A minibinder against a staphylococcal CHAP domain-containing protein

The starting design was a 64-residue minibinder, modelled with one strand running along a strand of its target, a CHAP domain-containing protein from Staphylococcus.

Target sequence: MKYNTYAKGQCTYYVFDRVKEDHHLISNQWGDAKYWANKAKKQGYTVNENPTKGSILHYPKGKHGHVAYVEQVNNDGSLIVSDMNFRKPYEITTRFVDVYQVDQFNYIHPKSNTDMT

Starting binder: QDILKRVKKIALLLYKVYKKNKHKGARRLYIELKVGKDKFATFEVIISKDGKIRIYVLKVYVRR

Predicted starting complex, target first:
């Protein structure tokens, strides 16, 4: 998958590009963010409650759901993530996620590009 | 008051990670933090080049 087919300005678009920049791969056909965890599971990706650097924070609730890229896991289990459209389309944000909120999400773990062949 | 001190420490950590990423268009820094029993807040953080921190409370809500 060479190119990003997600809607520009949306969290899915940003996260797809961020995963690709990190030399990992996710599908360009998972649709709205709310579907990403189930689509990933169906395609053999690991989806669990354990965040790691480079994993995708997944929130399935709301009209479309939301995804963010996990930039850092802090020693106390809190996170720093980056995303787009957390507040408004096209806006990229860097956010601290308190340890008390980490368990509200699942985490999708991308596959290495070198592991996909 | 203790919340403000904690938010400032988190803001500095957040800024270090933001700088490492060098993403175009990324200009907003946010903190989601528990601020009481079942109470959470979203803060926006603005850091000037000289390191001064301004903090705005965007949302406070209860989650049970």
């Amino acid at each position: 998958m060479k190119y990003n087919t997600y809607a520009k300005g949306q969290c899915t678009y940003y996260v797809f590009d961020r995963v690709k920049e990190d030399h990992h791969l996710i599908s360009n056909q998972w649709g709205d963010a709310k579907y990403w965890a189930n689509k990933a599971k169906k395609q053999g990706y690991t989806v669990n409650e354990n965040p790691t650097k480079g994993s995708i924070l997944h929130y399935p609730k709301g009209k479309h759901g939301h995804v963010a890229y996990v930039e850092q896991v802090n020693n106390d289990g809190s996170l720093i993530v980056s995303d787009m459209n957390f507040r408004k389309p096209y806006e990229i944000t860097t956010r601290f996620v308190d340890v008390y909120q980490v368990d509200q999400f699942n985490y999708i773990h991308p596959k290495s590009n070198t592991d996909m062949t | 008051q203790d919340i403000l001190k904690r938010v400032k420490k988190i803001a500095l950590l957040l800024y270090k990670v933001y700088k490492k990423n060098k993403h175009k268009g990324a200009r907003r820094l946010y903190i989601e933090l528990k601020v009481g029993k079942d109470k959470f807040a979203t803060f926006e953080v603005i850091i000037s080049k000289d390191g001064k921190i301004r903090i705005y409370v965007l949302k406070v809500y209860v989650r049970r």

Both the structures and the verdicts on whether a change helped, harmed or preserved binding were computed, not measured.

Binder residues 27 to 34 formed a ladder of backbone hydrogen bonds with the target from Ile92 to Asp98. Beside this ladder, the binder's first helix laid mostly nonpolar side chains over target Ile80, Thr94 and Phe96. At one end, binder Phe40, Tyr61 and Arg63 met the target helix bearing Tyr100, Gln101 and Gln104. Each round was compared with the baseline, the best design up to that point.

Applied to the starting baseline, Lys34Arg was predicted to disfavor binding. Either residue at this strand position lay against target Tyr100 and hydrogen-bonded through its backbone to target Asp98. The positive charge was also preserved, so the contacts did not explain the loss.

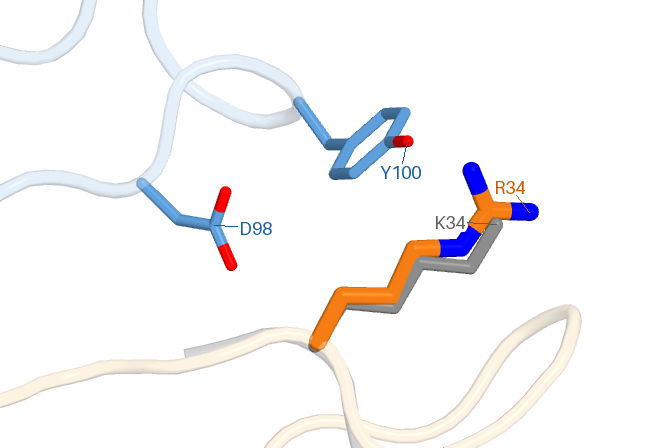
Binder Lys34Arg beside target Asp98 and Tyr100, with the old side chain gray, the new one orange and target residues blue. In every panel, a dashed line is a polar contact in that particular model; some don't hold up in repeat predictions, and the text doesn't count them.

The model estimated that Ala26Met left binding about the same. In the loop before the binder's first strand, alanine had rested on target Ile92, whereas the longer methionine only grazed it. Extra nonpolar surface generally helps only when it is buried, and here it apparently found nowhere to settle. Alanine stayed.

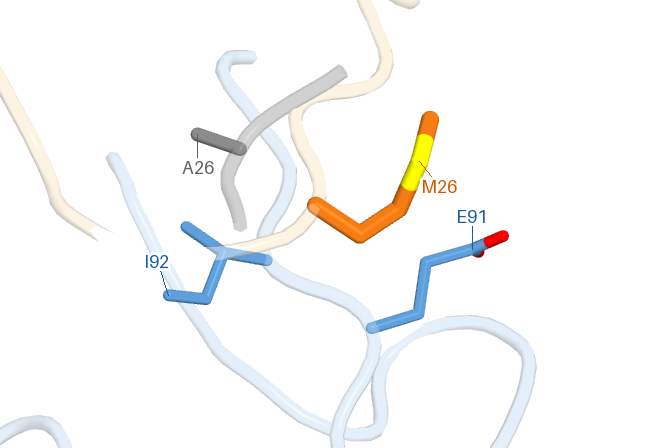
Binder Ala26Met near target Glu91 and Ile92.

Following Leu33Phe, the binder was expected to hold the target far less tightly. The ring met target Asp98 as leucine had, but two rungs of the ladder were lost, binder Arg27 to target Ile92 and binder Glu32 to target Phe96. Binder Leu13 also left target Ile80. The bulkier side chain may have kept the strand from seating properly.

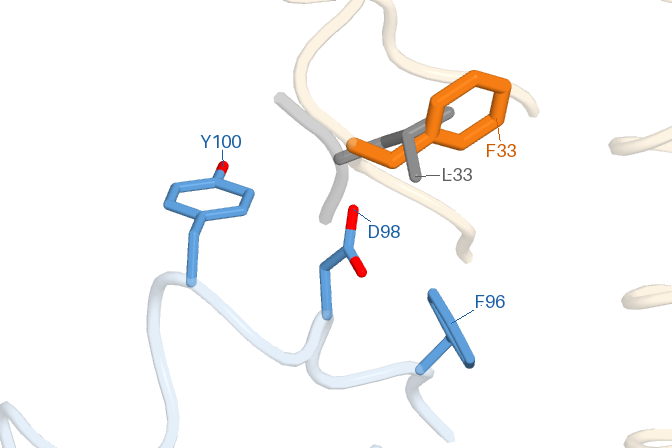
Binder Leu33Phe with target Phe96, Asp98 and Tyr100.

With Arg28Met, binding would probably be little changed, according to the model. At the start of the binder's strand, arginine had formed a salt bridge with target Glu91 while lying near the like charge of target Arg87. Methionine still contacted target Glu91 and Thr93 and added a backbone bond to target Ile92. Losing an attraction and a repulsion together may have roughly balanced out, and the substitution was not kept.

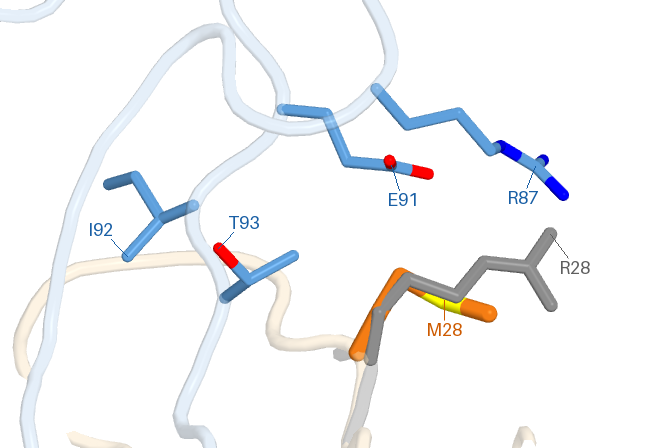
Binder Arg28Met among target Arg87, Glu91, Ile92 and Thr93.

Tyr30Trp/Lys34Ala, when placed in the baseline, shifted predicted binding sharply for the worse. In mid-strand, tyrosine had touched target Phe86 and hydrogen-bonded to target Arg87. Tryptophan, larger and lacking the hydroxyl, lost both interactions, though it leaned on Arg87. Binder Arg28 also lost its salt bridge. Alanine retained the contacts of Lys34, which cast suspicion on tryptophan, but neither substitution was tested alone.

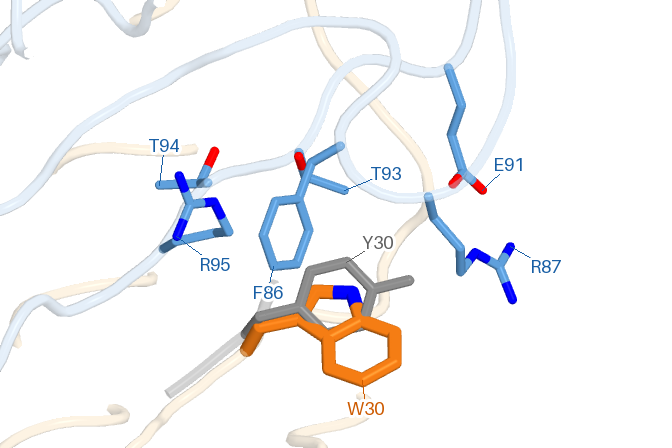
Binder Tyr30Trp with target Phe86, Arg87, Thr93 and Arg95 among its neighbors.

Applied to the baseline, Arg63Thr was computed to be roughly neutral and was not adopted. In the binder's tail, arginine had hydrogen-bonded to target Gln104 and the backbone of target Tyr100, while the short threonine made no lasting contact. Polar bonds near a chain end compete with water, and these probably contributed little.

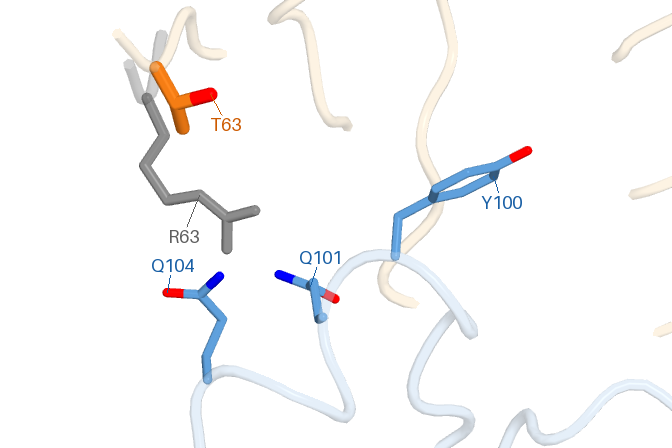
Binder Arg63Thr near target Tyr100, Gln101 and Gln104.

The model estimated that Phe40Leu greatly diminished binding. From the binder's second strand, phenylalanine had pressed against target Tyr100 and Gln101. The variant could not be placed reliably on the target, so its contacts were unknown. A broad, flat ring plausibly covered this patch in a way that leucine could not.

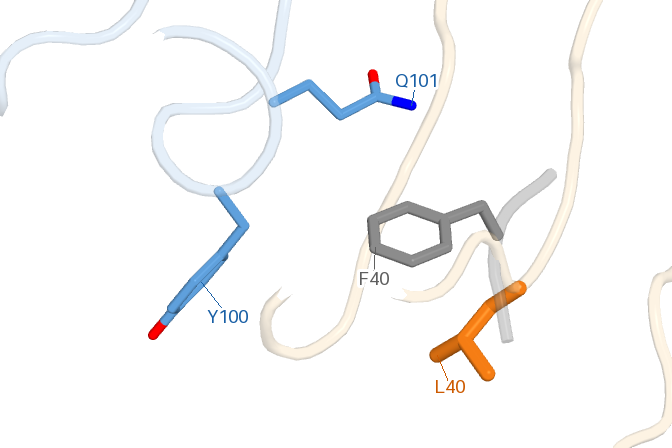
Binder Phe40Leu, laid onto the earlier design's pose, beside target Tyr100 and Gln101.

Following Arg28Leu/Glu32Arg, the binder was predicted to bind less tightly. Leucine gave up the salt bridge to target Glu91 and the backbone bond to target Thr94. Further along the strand, the new arginine reached target Gln101 but lacked glutamate's backbone bonds to target Phe96 and Asp98. The ladder seemed to loosen at both ends, although the blame could not be divided.

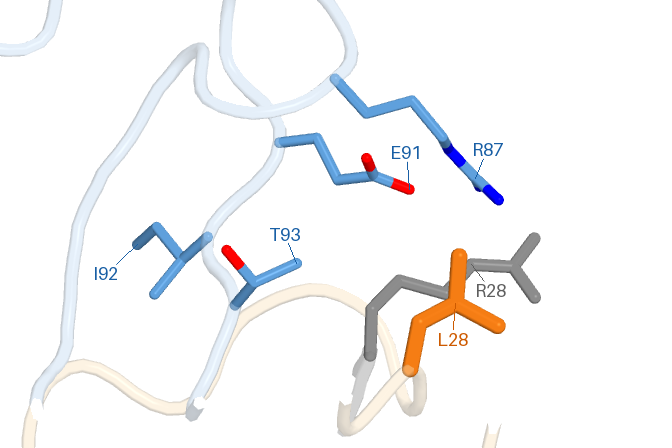
Binder Arg28Leu among target Arg87, Glu91, Ile92 and Thr93.

With Ile10Met, modelled binding was severely compromised. Both side chains reached from the helix to target Phe96, but in the variant binder Leu13 lost contact with target Ile80. A new salt bridge from binder Glu32 to target Arg95 did not compensate. Branched isoleucine may have seated the helix better than flexible methionine.

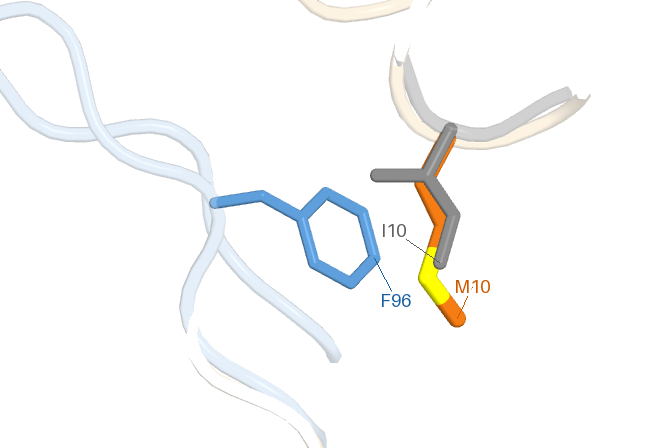
Binder Ile10Met against target Phe96.

Arg28Tyr, when placed in the baseline, left predicted binding about where it was and was set aside. Tyrosine merely brushed target Thr93 and Thr94, with neither the attraction to target Glu91 nor the repulsion from target Arg87. Like methionine, it suggested that the salt bridge was dispensable.

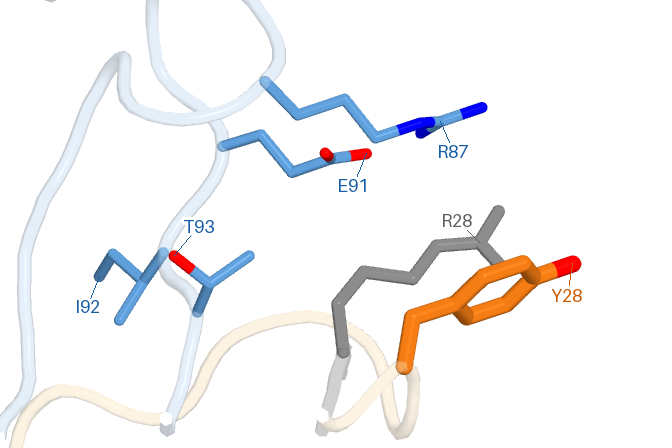
Binder Arg28Tyr among target Arg87, Glu91, Ile92 and Thr93.

Applied to the baseline, Arg6Glu was predicted to disfavor binding strongly. This helix arginine had only skimmed target Asp98, and glutamate found no stable partner. Binder Leu33 also lost its contact with Asp98, and binder Arg27 its bond to target Ile92. Charges act at a distance, so placing one acid near another may have disturbed the fit.

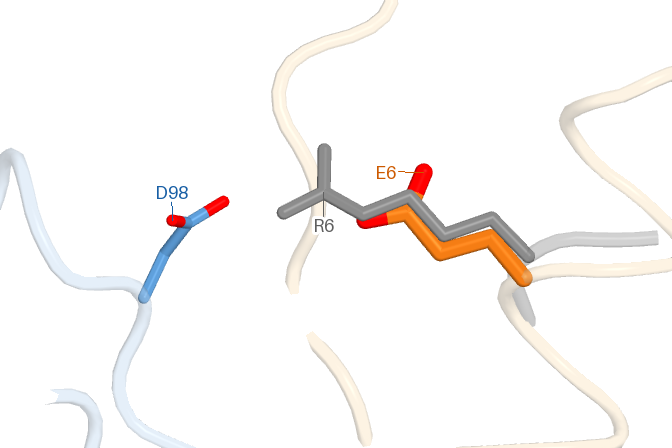
Binder Arg6Glu near target Asp98.

The model estimated that Asn21Leu boosted binding. Late in the binder's helix, asparagine had hydrogen-bonded to target Arg18 and Glu71, and leucine replaced those bonds with packing against Glu71. Even a charged side chain has a nonpolar stem, and covering it may have been worth more than bonds that water could also supply. This design became the baseline.

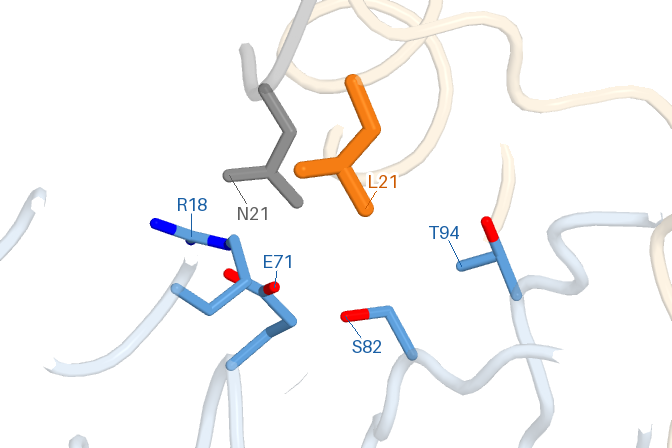
Binder Asn21Leu with target Arg18, Glu71, Ser82 and Thr94.

Following Ile10Val/Arg27Trp, the binder was expected to bind much less tightly than the new baseline. The smaller valine still reached target Phe96, while tryptophan in the loop lost the backbone bond to target Ile92. Binder Glu32 and Lys34 lost their backbone bonds to the target too. Weaker strand pairing was a likely cause, but either substitution could have brought it about.

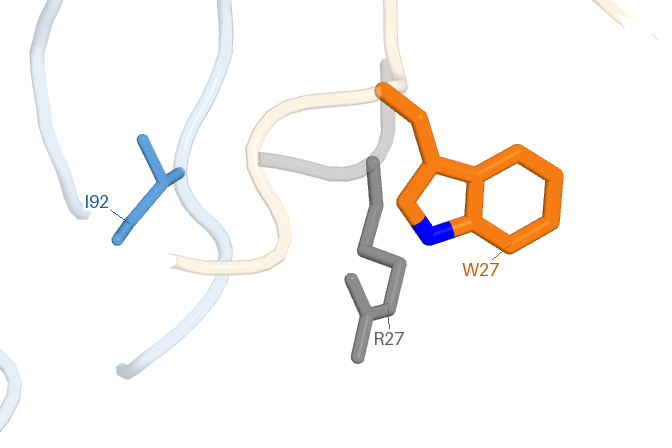
Binder Arg27Trp beside target Ile92.

With Arg28His, binding would probably be compromised, by the model's estimate. Histidine traded the salt bridge with target Glu91 for a hydrogen bond and no longer rested on target Thr93. Since tyrosine had been tolerated with less contact, albeit before Asn21Leu, the cost may have arisen further along the strand, where binder Glu32 lost its backbone bonds to target Phe96 and Asp98.

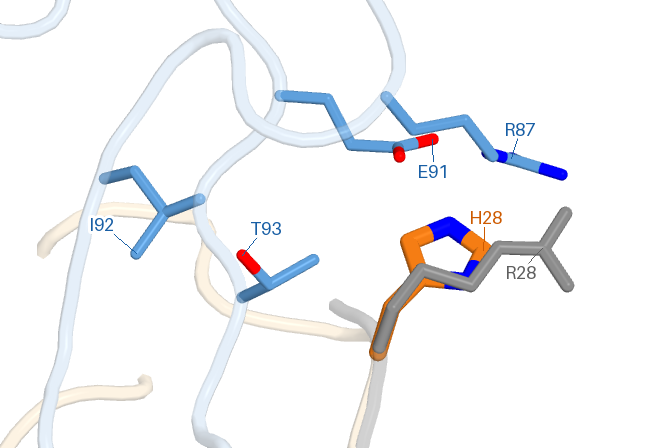
Binder Arg28His among target Arg87, Glu91, Ile92 and Thr93.

Arg28Glu, when placed in the baseline, produced a large unfavorable shift in predicted binding. Reversing the charge gained a salt bridge with target Arg87 but set an acid beside target Glu91. The backbone bond to target Thr94 disappeared, as did those from binder Glu32. The new ion pair apparently could not make up for the repulsion and the lost strand pairing.

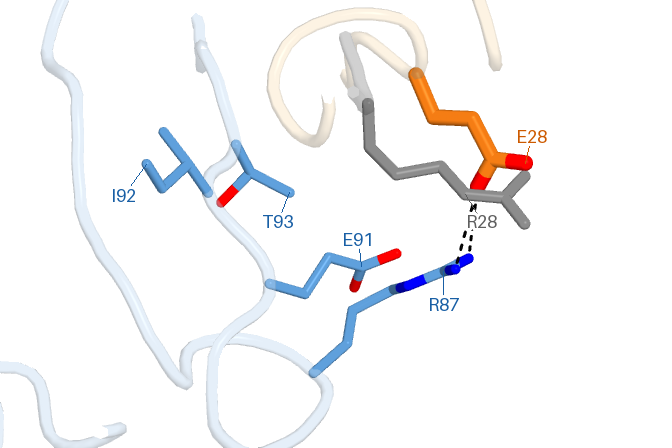
Binder Arg28Glu among target Arg87, Glu91, Ile92 and Thr93.

Applied to the baseline, Leu29Met was computed to favor binding. Both strand residues made only glancing contact with target Thr94, but their surroundings differed. Binder His23 now settled against target Tyr14 and Ile92, the backbone bond to Ile92 passed from binder Arg27 to Ala26, and binder Lys24 lost a salt bridge to target Glu21. The benefit may therefore have been indirect, through repacking of the helix end and loop. Met29 joined Leu21 in the baseline.

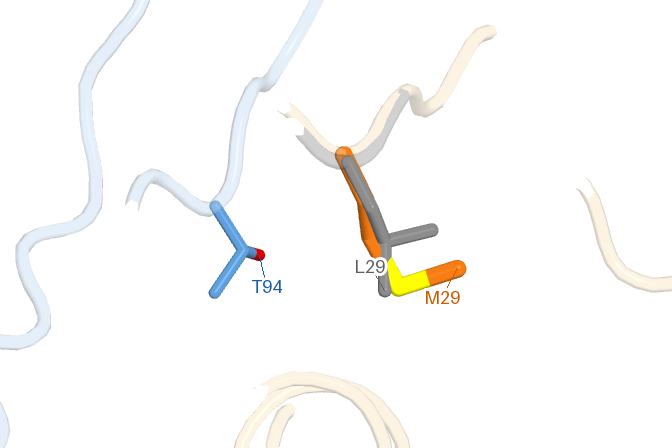
Binder Leu29Met beside target Thr94.

The model estimated that Met29Ala sharply diminished binding. Direct contact with target Thr94 remained marginal, yet the helix lost several footholds, as binder Leu13, Tyr18 and His23 came away from target Ile80, Thr94 and Tyr14, respectively. This suggested that a large side chain at position 29 braced the binder's helix, a job for which alanine was too small.

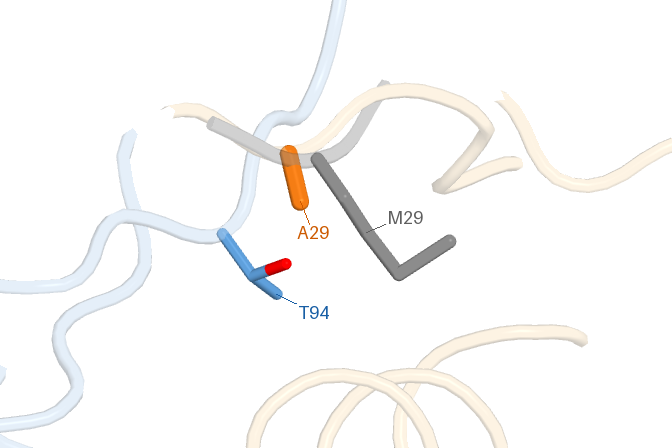
Binder Met29Ala beside target Thr94.

Following His23Ser/Glu32Asp, the binder was predicted to bind more tightly. At the helix end, serine gave up histidine's contacts with target Tyr14 and Ile92, while binder Lys24 regained its salt bridge to target Glu21, though near the like charge of target Arg18. Aspartate preserved the backbone bonds to target Phe96 and Asp98 and added a hydrogen bond to target Gln101. The shorter acid may have suited that spacing, but its share of the gain was not isolated. Both substitutions were kept.

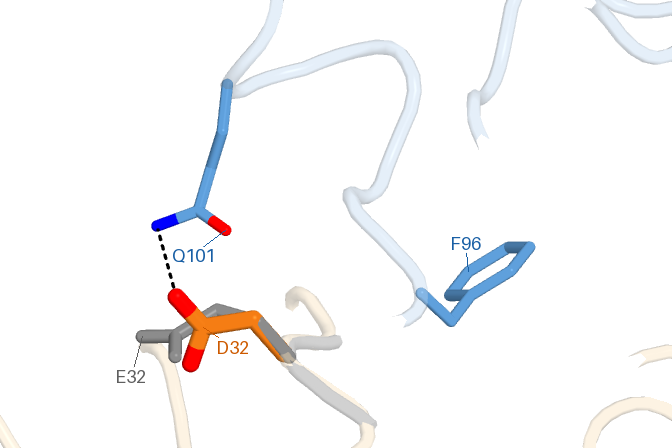
Binder Glu32Asp with target Phe96 and Gln101.

With Val17Ala/Arg28Leu, modelled binding was badly compromised. Valine in the helix had covered target Glu71 and Ile80, whereas alanine held no consistent contact. The binder also sat differently, with Leu28 lying against target Phe86, Arg87 and Arg95 and taking the backbone bonds to target Thr94 and Phe96 that binder Tyr30 had made. The strand appeared to have slipped in register, perhaps through the lost helix anchor, the new leucine or both.

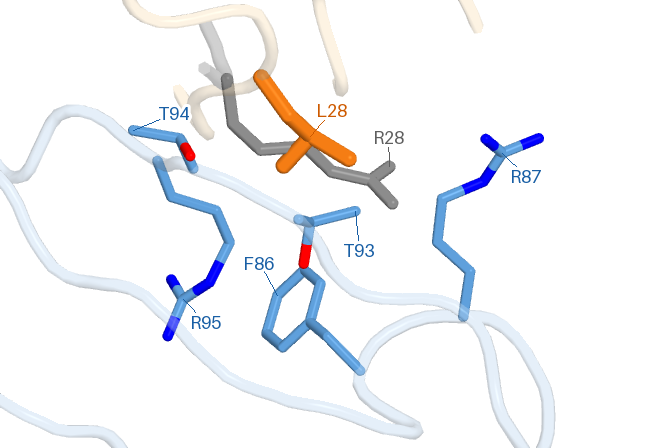
Binder Arg28Leu with target Phe86, Arg87, Thr93, Thr94 and Arg95, the old binder laid onto the new pose.

The best design overall carried Asn21Leu/His23Ser/Leu29Met/Glu32Asp. It was predicted to bind far better than the start, and its interface was modelled with confidence.

Final binder: QDILKRVKKIALLLYKVYKKLKSKGARRMYIDLKVGKDKFATFEVIISKDGKIRIYVLKVYVRR

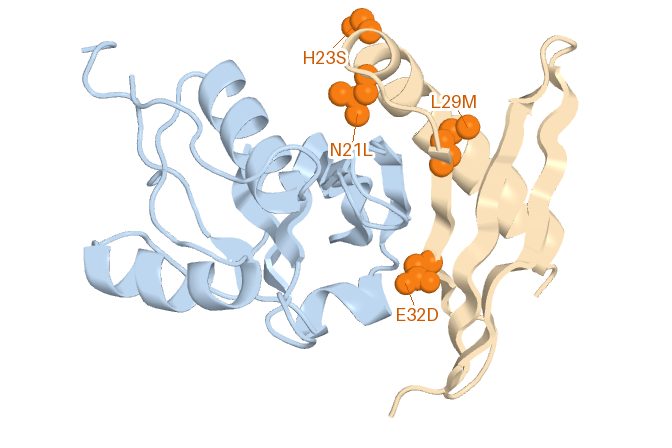
The final complex, with the target pale blue, the binder pale orange and side chains that differ from the start as orange spheres.

The predictions favored, above all, a binder strand paired in register with the target from Ile92 to Asp98. Along that strand they favored leucine over a ring at position 33, lysine over arginine at 34 and, on the evidence of paired substitutions only, tyrosine at 30 and aspartate at 32, the latter alongside Ser23. Binder position 29 did best with a long nonpolar methionine, and position 28 accepted arginine, methionine or tyrosine. Beside the strand, the preferred design offered a nonpolar helix face, including Ile10 on target Phe96, Val17 on target Ile80 and Leu21 on target Glu71, with aromatic Phe40 covering target Tyr100 and Gln101.

The predictions argued against glutamate at binder positions 6 and 28, near the target's own acids, and against histidine at 28, methionine at 10, alanine at 29 and leucine at 40. They were largely indifferent to added bulk at 26 and to the hydrogen bonds at 63. New side-chain contacts did not rescue predicted binding when the backbone ladder came apart or the helix lost its seat.